# Mutating a minibinder against a ferric uptake regulator family protein

The target is a ferric uptake regulator family protein from Aquisphaera giovannonii, or possibly one domain of it: MPMFENELGKFRVLLALEGYRLTSIQGAVAQVAFAFPPPVSPRAVQSHLVRHFGMAVSLATICRTLARLRDWELIRLSPGPENDP

The starting design is a 73-residue minibinder: MSKAERVIEAARNAPSYKEKFEVLKKALLENGAPEEYIEIVQSAIKDLESNPEEAEEDFRYSLRRVRRFLEAQ

Structure prediction before any mutation:
């Protein structure tokens, strides 16, 4: 059962307005990010994706997705260079 | 021409995504960037074989972050 359906729905709508589809990779990153207490760490998201989703996702892809979520005010990122858009 | 501008130009002119990312990684290492910056670029290099379609967006993202880092020096 997917968690954070409201937040994920907002992300999907905002992506669609920009002409993008919500991919399964981006959806998984977002759901993990929504579950984390703010601020969200890219490394913690990466580790969680491996452990709970069995997904090896590059930090570049995770950071891109988190930056978009931050820019749309859907999450708050932890301080640090990897979180700088 | 600033250091950031030289690095950006060199990365854009590199003939492959692997070489583009290597230019960015070298610049980060030479300027003492936090390990997180290195890991992002390194992960993009490792992902080239499996997910070549992600390369352009990963490069644009990495380029923007390296530019901002160097400009903040």
């Amino acid at each position: 059962m997917p968690m954070f359906e409201n937040e994920l729905g907002k992300f999907r709508v905002l992506l669609a307005l920009e002409g993008y589809r919500l991919t399964s990779i981006q959806g998984a990153v977002a759901q993990v990010a929504f579950a984390f207490p703010p601020p969200v760490s890219p490394r913690a998201v990466q580790s969680h994706l491996v452990r709970h989703f069995g997904m090896a996702v590059s930090l570049a892809t995770i950071c891109r997705t988190l930056a978009r979520l931050r820019d749309w005010e859907l999450i708050r990122l932890s301080p640090g260079p990897e979180n700088d858009p | 021409m600033s250091k950031a501008e030289r690095v950006i130009e060199a990365a854009r002119n590199a003939p492959s995504y692997k070489e583009k990312f290597e230019v960015l990684k070298k610049a980060l290492l030479e300027n003492g960037a936090p390990e997180e910056y290195i890991e992002i670029v390194q992960s993009a290099i490792k992902d080239l074989e499996s997910n070549p379609e992600e390369a352009e967006e990963d490069f644009r993202y990495s380029l923007r972050r390296v530019r901002r880092f160097l400009e903040a020096q």

The site centers on a target loop (A56, V57, S58) and the helix after it (L59, A60, T61, C63, R64). Target T23, I25, R43 and Q46 also contribute, as does the stretch from P81 to P85. All structures and binding outcomes here come from computation, and none has been measured. Each variant is compared with the template, the best design up to that point.

## 1. What does Y61F do?

Binder Y61, in helix 4, loses its hydroxyl. Its original contacts are unknown because the starting design cannot be placed reliably on the target.

Prediction: The modelled interface improves, and this variant becomes the template. F61 lies against target C63, R64 and A67. A ring plausibly suits their nonpolar portions, but the contacts do not explain the edge over tyrosine.

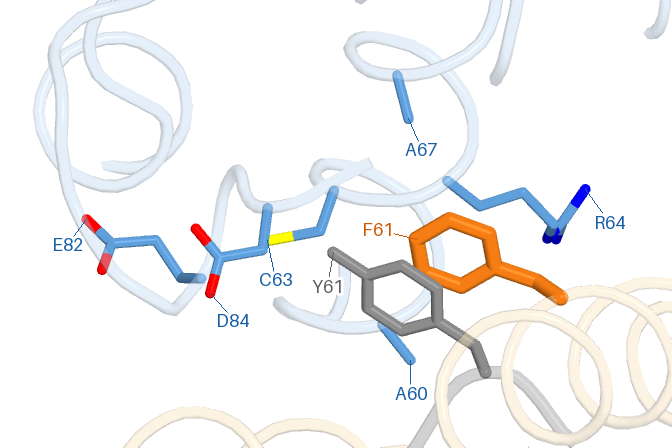
Y61F near target C63, R64 and A67, with the old side chain gray, the new one orange and target residues blue. Throughout, dashed lines are the polar contacts of just the one model drawn; the text follows the consensus of the predictions, so the two can differ.

## 2. How does D47H fare?

Binder D47, in helix 3, touches target S58 and hydrogen-bonds to it.

Prediction: Predicted affinity is much higher, and H47 is carried forward. It covers target A56, V57 and S58, suggesting that this loop prefers a largely neutral surface to a carboxylate. Elsewhere, binder S43 gains a hydrogen bond to the target L59 backbone and binder E54 settles against target I25 and T61, while binder P34, E36 and I40 give up contacts.

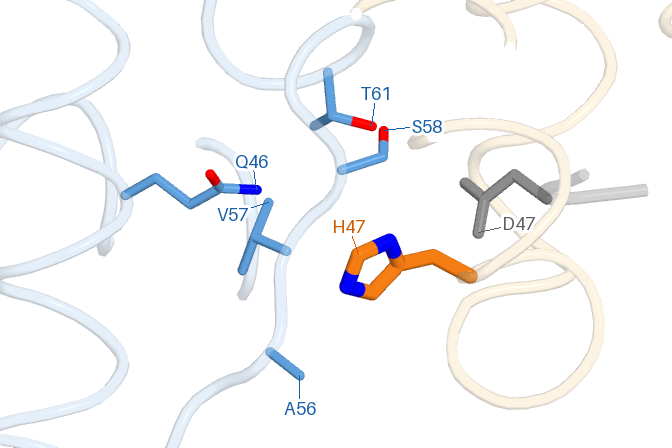
D47H beside target A56, V57 and S58.

## 3. What about S43N with R65F?

Binder S43, in helix 3, rests on target L59 and hydrogen-bonds to its backbone. Binder R65, in helix 4, bonds to the backbone of target P81.

Prediction: This is a far poorer predicted binder, with no dependable pose. Phenylalanine's side chain cannot hydrogen-bond as arginine's does, and asparagine may fit badly where serine sat. Either could be responsible.

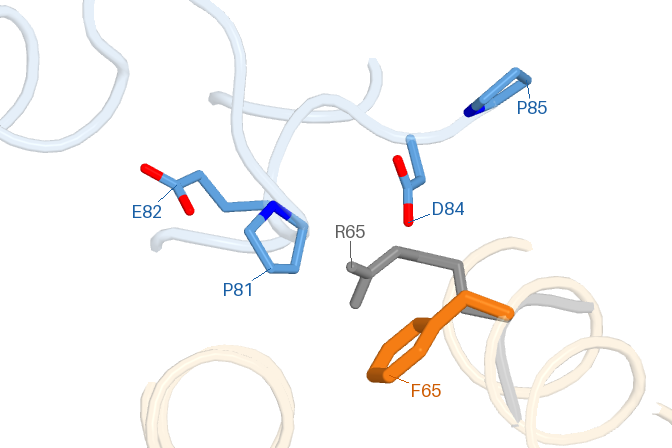
R65F overlaid on the template's pose, near target P81, E82, D84 and P85.

## 4. What follows from E57V and R68Y?

In helix 4, binder E57 leans on target R64, and binder R68 hydrogen-bonds to the target P85 backbone.

Prediction: Predicted binding is sharply reduced, and the binder's placement becomes uncertain. Both long, charged side chains may help it reach the target, but their effects cannot be separated here.

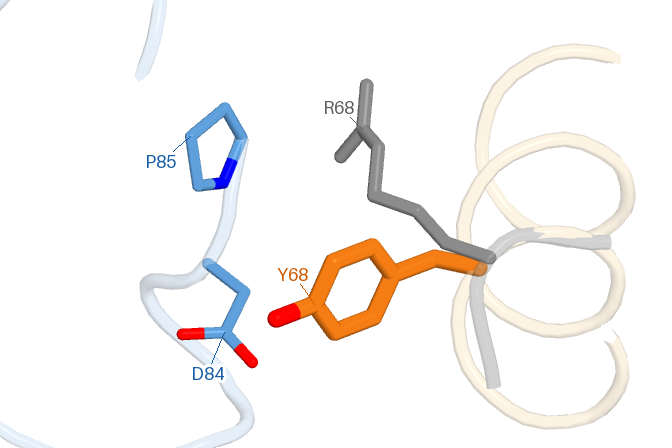
R68Y overlaid on the template's pose, near target D84 and P85.

## 5. How do H47E and E54D play out?

Binder H47 covers the target's A56–S58 loop. Binder E54, in helix 4, hydrogen-bonds to target T23, touches target I25 and T61, and holds target R64 through a salt bridge and a backbone hydrogen bond.

Prediction: The variant is far inferior by the score and finds no convincing pose. Returning an acid to position 47 may hurt, and the shorter D54 may fall short of its partners.

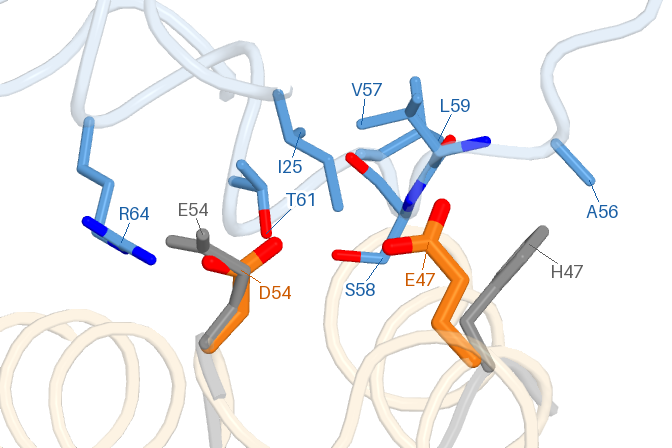
H47E and E54D overlaid on the template's pose, near target I25, S58, T61 and R64.

## 6. What does E54M do on its own?

Methionine replaces the binder glutamate that links target T23 and R64, keeping a similar length without the charge.

Prediction: The modelled interface deteriorates badly. M54 retains only the contact with target T61. Binder E57 picks up a salt bridge to target R64, but this apparently cannot make up for the lost glutamate.

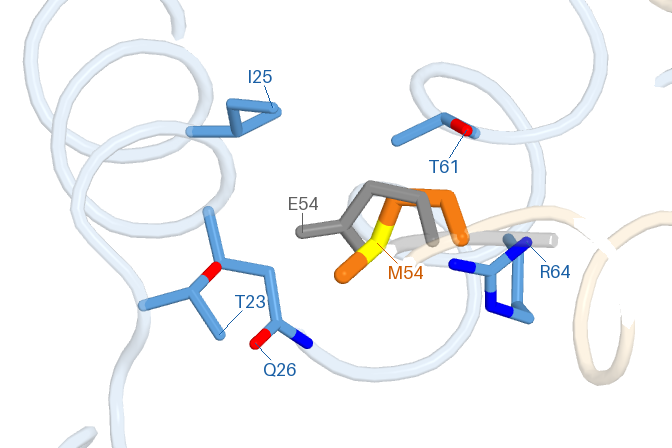
E54M among target T23, I25, T61 and R64.

## 7. What happens with N51I?

Binder N51, in the loop between helices 3 and 4, sits against target I25.

Prediction: Predicted affinity is lower. I51 reaches both I25 and V57 of the target, and binder E36 and R65 gain contact with target E82. However, binder E54 loses its contact with target I25 and its backbone hydrogen bond to target R64. Disturbing that neighbor probably outweighs the added packing.

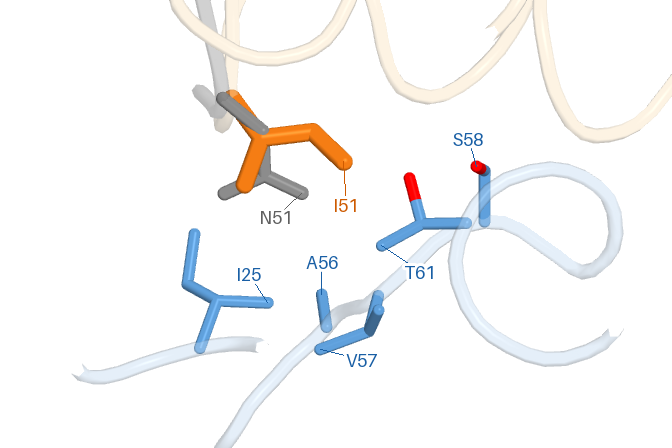
N51I near target I25, A56 and V57.

## 8. How does I40R fare?

Binder I40, in helix 3, nestles against target A60 and E82.

Prediction: The variant is a much poorer predicted binder and cannot be positioned with confidence. Although target E82 offers an opposite charge, this spot seems to need compact, nonpolar packing.

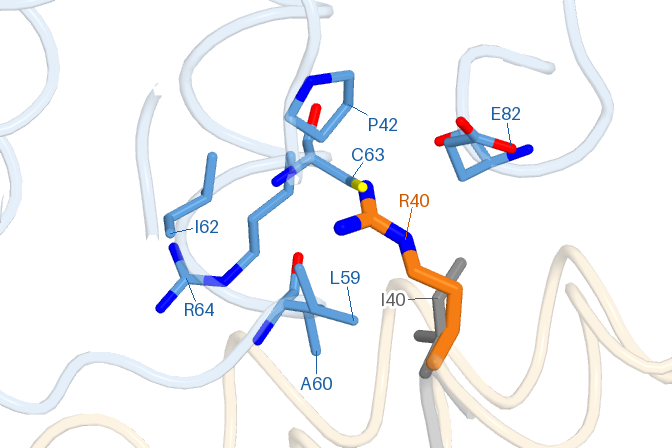
I40R overlaid on the template's pose, near target L59, A60, C63 and E82.

## 9. What about E53V with F61V?

In helix 4, binder E53 only grazes target I25, while binder F61 spans target A60, C63 and R64.

Prediction: Predicted binding is greatly reduced, and the pose shifts. V53 makes no consistent contact, V61 reaches only target C63, and binder I40, S43 and H47 all lose interactions. Removing the ring is the likelier cause, though this pair does not isolate it.

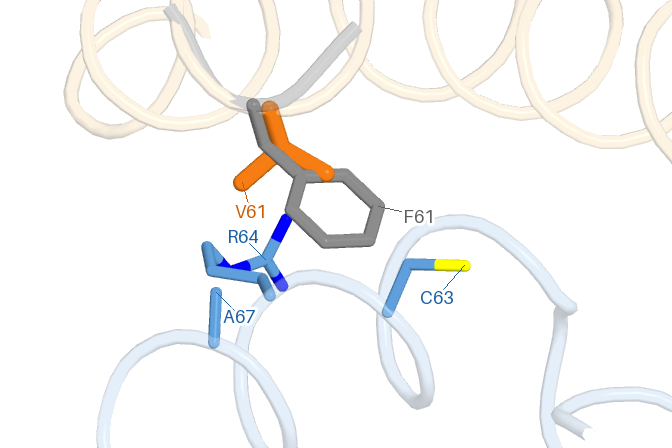
F61V near target C63, R64 and A67, with the template overlaid on the variant's pose.

## 10. What follows from H47V and S62M?

Binder H47 lies along target A56, V57 and S58. Binder S62, in helix 4, just brushes target A60.

Prediction: This is a better predicted binder, and both mutations enter the template. V47 keeps target A56 and S58, and M62 now rests on target A60, although binder Y37 loses contact with target P81. Nonpolar packing may help at either position, so neither mutation gets sole credit.

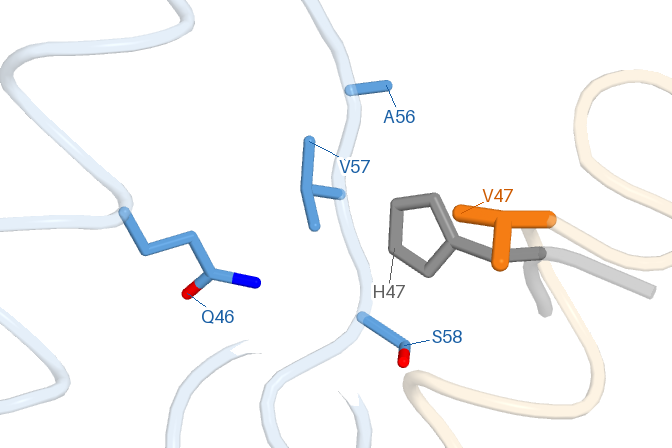
H47V beside target A56, V57 and S58.

## 11. What does E54S do?

A small hydroxyl-bearing side chain replaces binder E54, which contacts target T23, I25, T61 and R64.

Prediction: Predicted affinity is far lower. S54 scarcely reaches target T61 and R64, binder N51 leaves target I25, and binder R65 loses its bond to target P81. Polarity without glutamate's reach and charge appears insufficient.

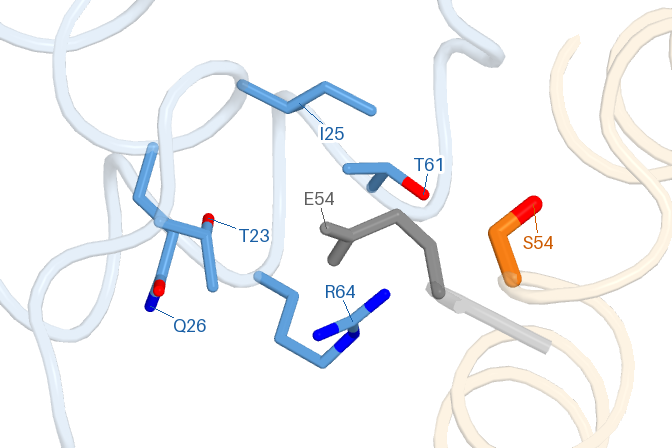
E54S among target T23, I25, T61 and R64.

## 12. What happens with E36M?

Binder E36, in helix 3, touches target P81 and sits near another negative charge, target E82.

Prediction: Predicted binding is essentially unchanged, so the template keeps E36. M36 contacts target R43, P81 and E82, and binder Y37 gains a hydrogen bond to target D84. The contacts do not explain why these gains, and relief from the like charge, bring no clear benefit.

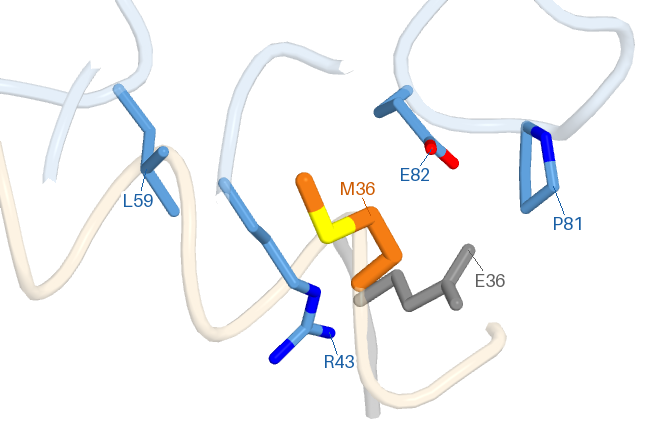
E36M near target R43, P81 and E82.

## 13. How does F61V fare alone?

Valine replaces the binder ring that covers target A60, C63 and R64, this time with binder E53 intact.

Prediction: The variant is far inferior by the score, and no reliable pose emerges. F61V is thus damaging by itself, probably because valine is too small to span this patch.

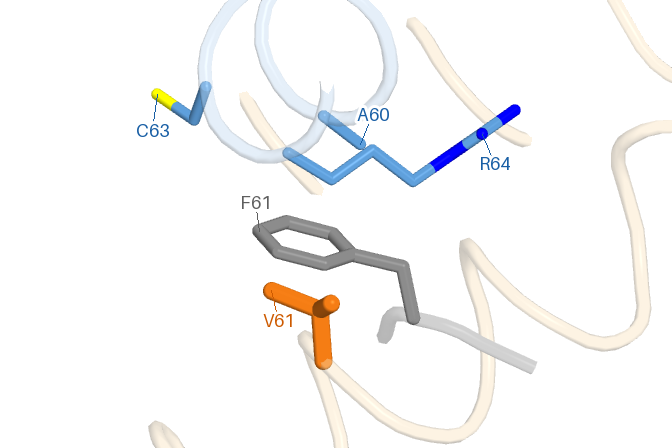
F61V beside target A60, C63 and R64.

## 14. What does I40D do?

In the current template, binder I40 fits against target L59, A60 and E82.

Prediction: Predicted affinity is much lower, with the pose left unresolved. Aspartate would put a charge against nonpolar residues and near an acid. Since arginine also fares badly, hydrophobic character is probably what counts here.

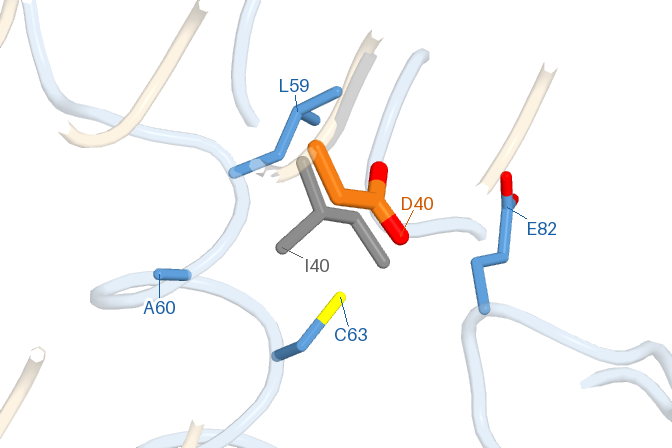
I40D overlaid on the template's pose, near target L59, A60 and E82.

## 15. What about A44F with E54R?

Binder A44, in helix 3, lightly touches target S58 and A60. Binder E54 bonds to target T23 and pairs with target R64.

Prediction: This is a far poorer predicted binder, lacking a trustworthy placement. R54 may repel target R64, and F44 may crowd the interface, but the blame cannot be apportioned.

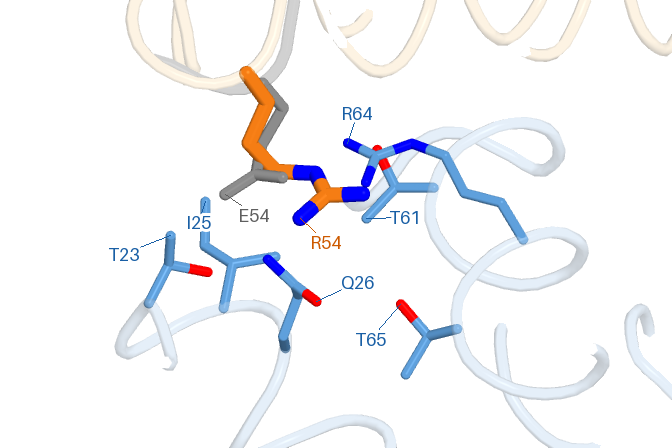
E54R overlaid on the template's pose, near target T23, I25, T61 and R64.

## 16. What happens with F61Y?

Binder F61, lying across target A60, C63 and R64, reverts to the starting tyrosine.

Prediction: The two designs are about level by the score, and F61 stays. Y61 keeps the same packing and adds a hydrogen bond to the target E82 backbone. Phenylalanine's earlier advantage therefore seems to depend on the surrounding design.

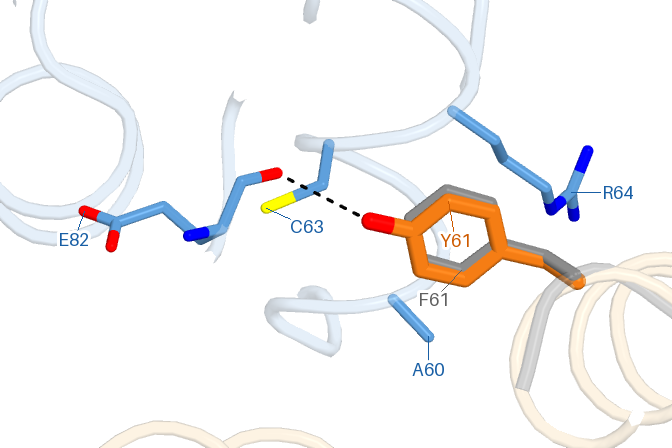
F61Y near target A60, C63, R64 and E82.

## 17. How does D58Y fare?

Binder D58, in helix 4, hydrogen-bonds to target S58 and to both the side chain and backbone of target T61. It also touches target A60 and forms a salt bridge with target R64.

Prediction: Predicted binding is severely reduced, and the model settles on no clear pose. A small carboxylate suits the hydrogen-bond donors at the start of a helix, and a bulky, neutral tyrosine probably cannot reproduce that network.

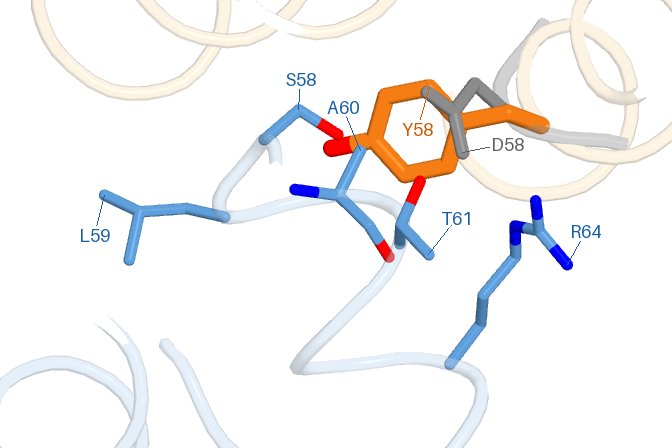
D58Y overlaid on the template's pose, near target S58, A60, T61 and R64.

## 18. What follows from E54F and M62I?

Binder E54 engages target T23, I25, T61 and R64, while binder M62 rests on target A60.

Prediction: The modelled interface deteriorates greatly. I62 still meets target A60, but F54 touches only target I25. Binder V47 and E57 gain interactions as binder S43 and N51 lose some. The other variants at position 54 point to the missing glutamate, though M62I may contribute.

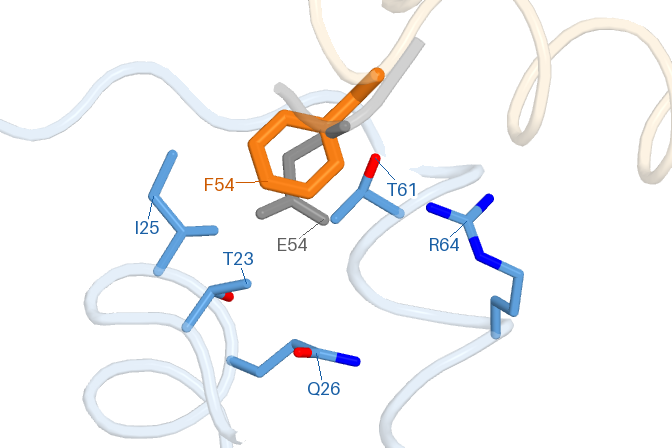
E54F among target T23, I25, T61 and R64.

## What this target wants from a binder

The best design carries Y61F, D47H followed by H47V, and S62M. It is a far better predicted binder than the start, with a confidently modelled interface.

Its sequence is: MSKAERVIEAARNAPSYKEKFEVLKKALLENGAPEEYIEIVQSAIKVLESNPEEAEEDFRFMLRRVRRFLEAQ

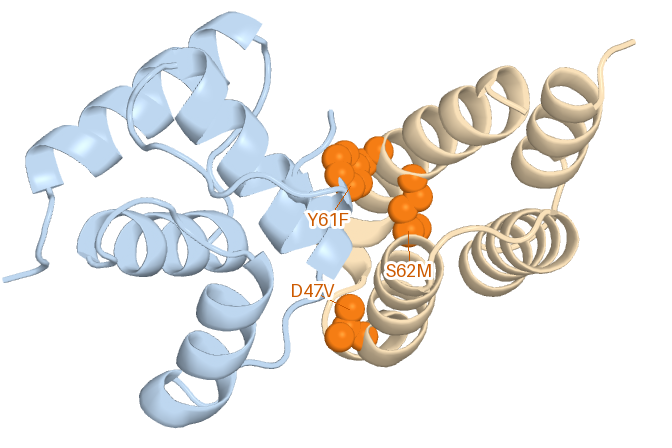
The final complex, with the target pale blue, the binder pale orange and side chains that differ from the start as orange spheres.

The predictions favor two acids on binder helix 4, E54 and D58, which pair with target R64 and between them hydrogen-bond to target T23, S58 and T61. Beside these they favor an aromatic ring at binder position 61, either phenylalanine or tyrosine in the final context. On helix 3, they favor hydrophobic I40 against target L59 and A60, and a neutral residue at 47 against the target's A56–S58 loop, with V47 plus M62 the best combination tried.

Binder S43, R65 and R68 hydrogen-bond to the target backbone and look worth keeping, though each is changed only as part of a pair. The predictions argue against a charge at binder position 40, a small side chain at 61, tyrosine at 58, and replacing or unsettling E54, even in exchange for extra packing.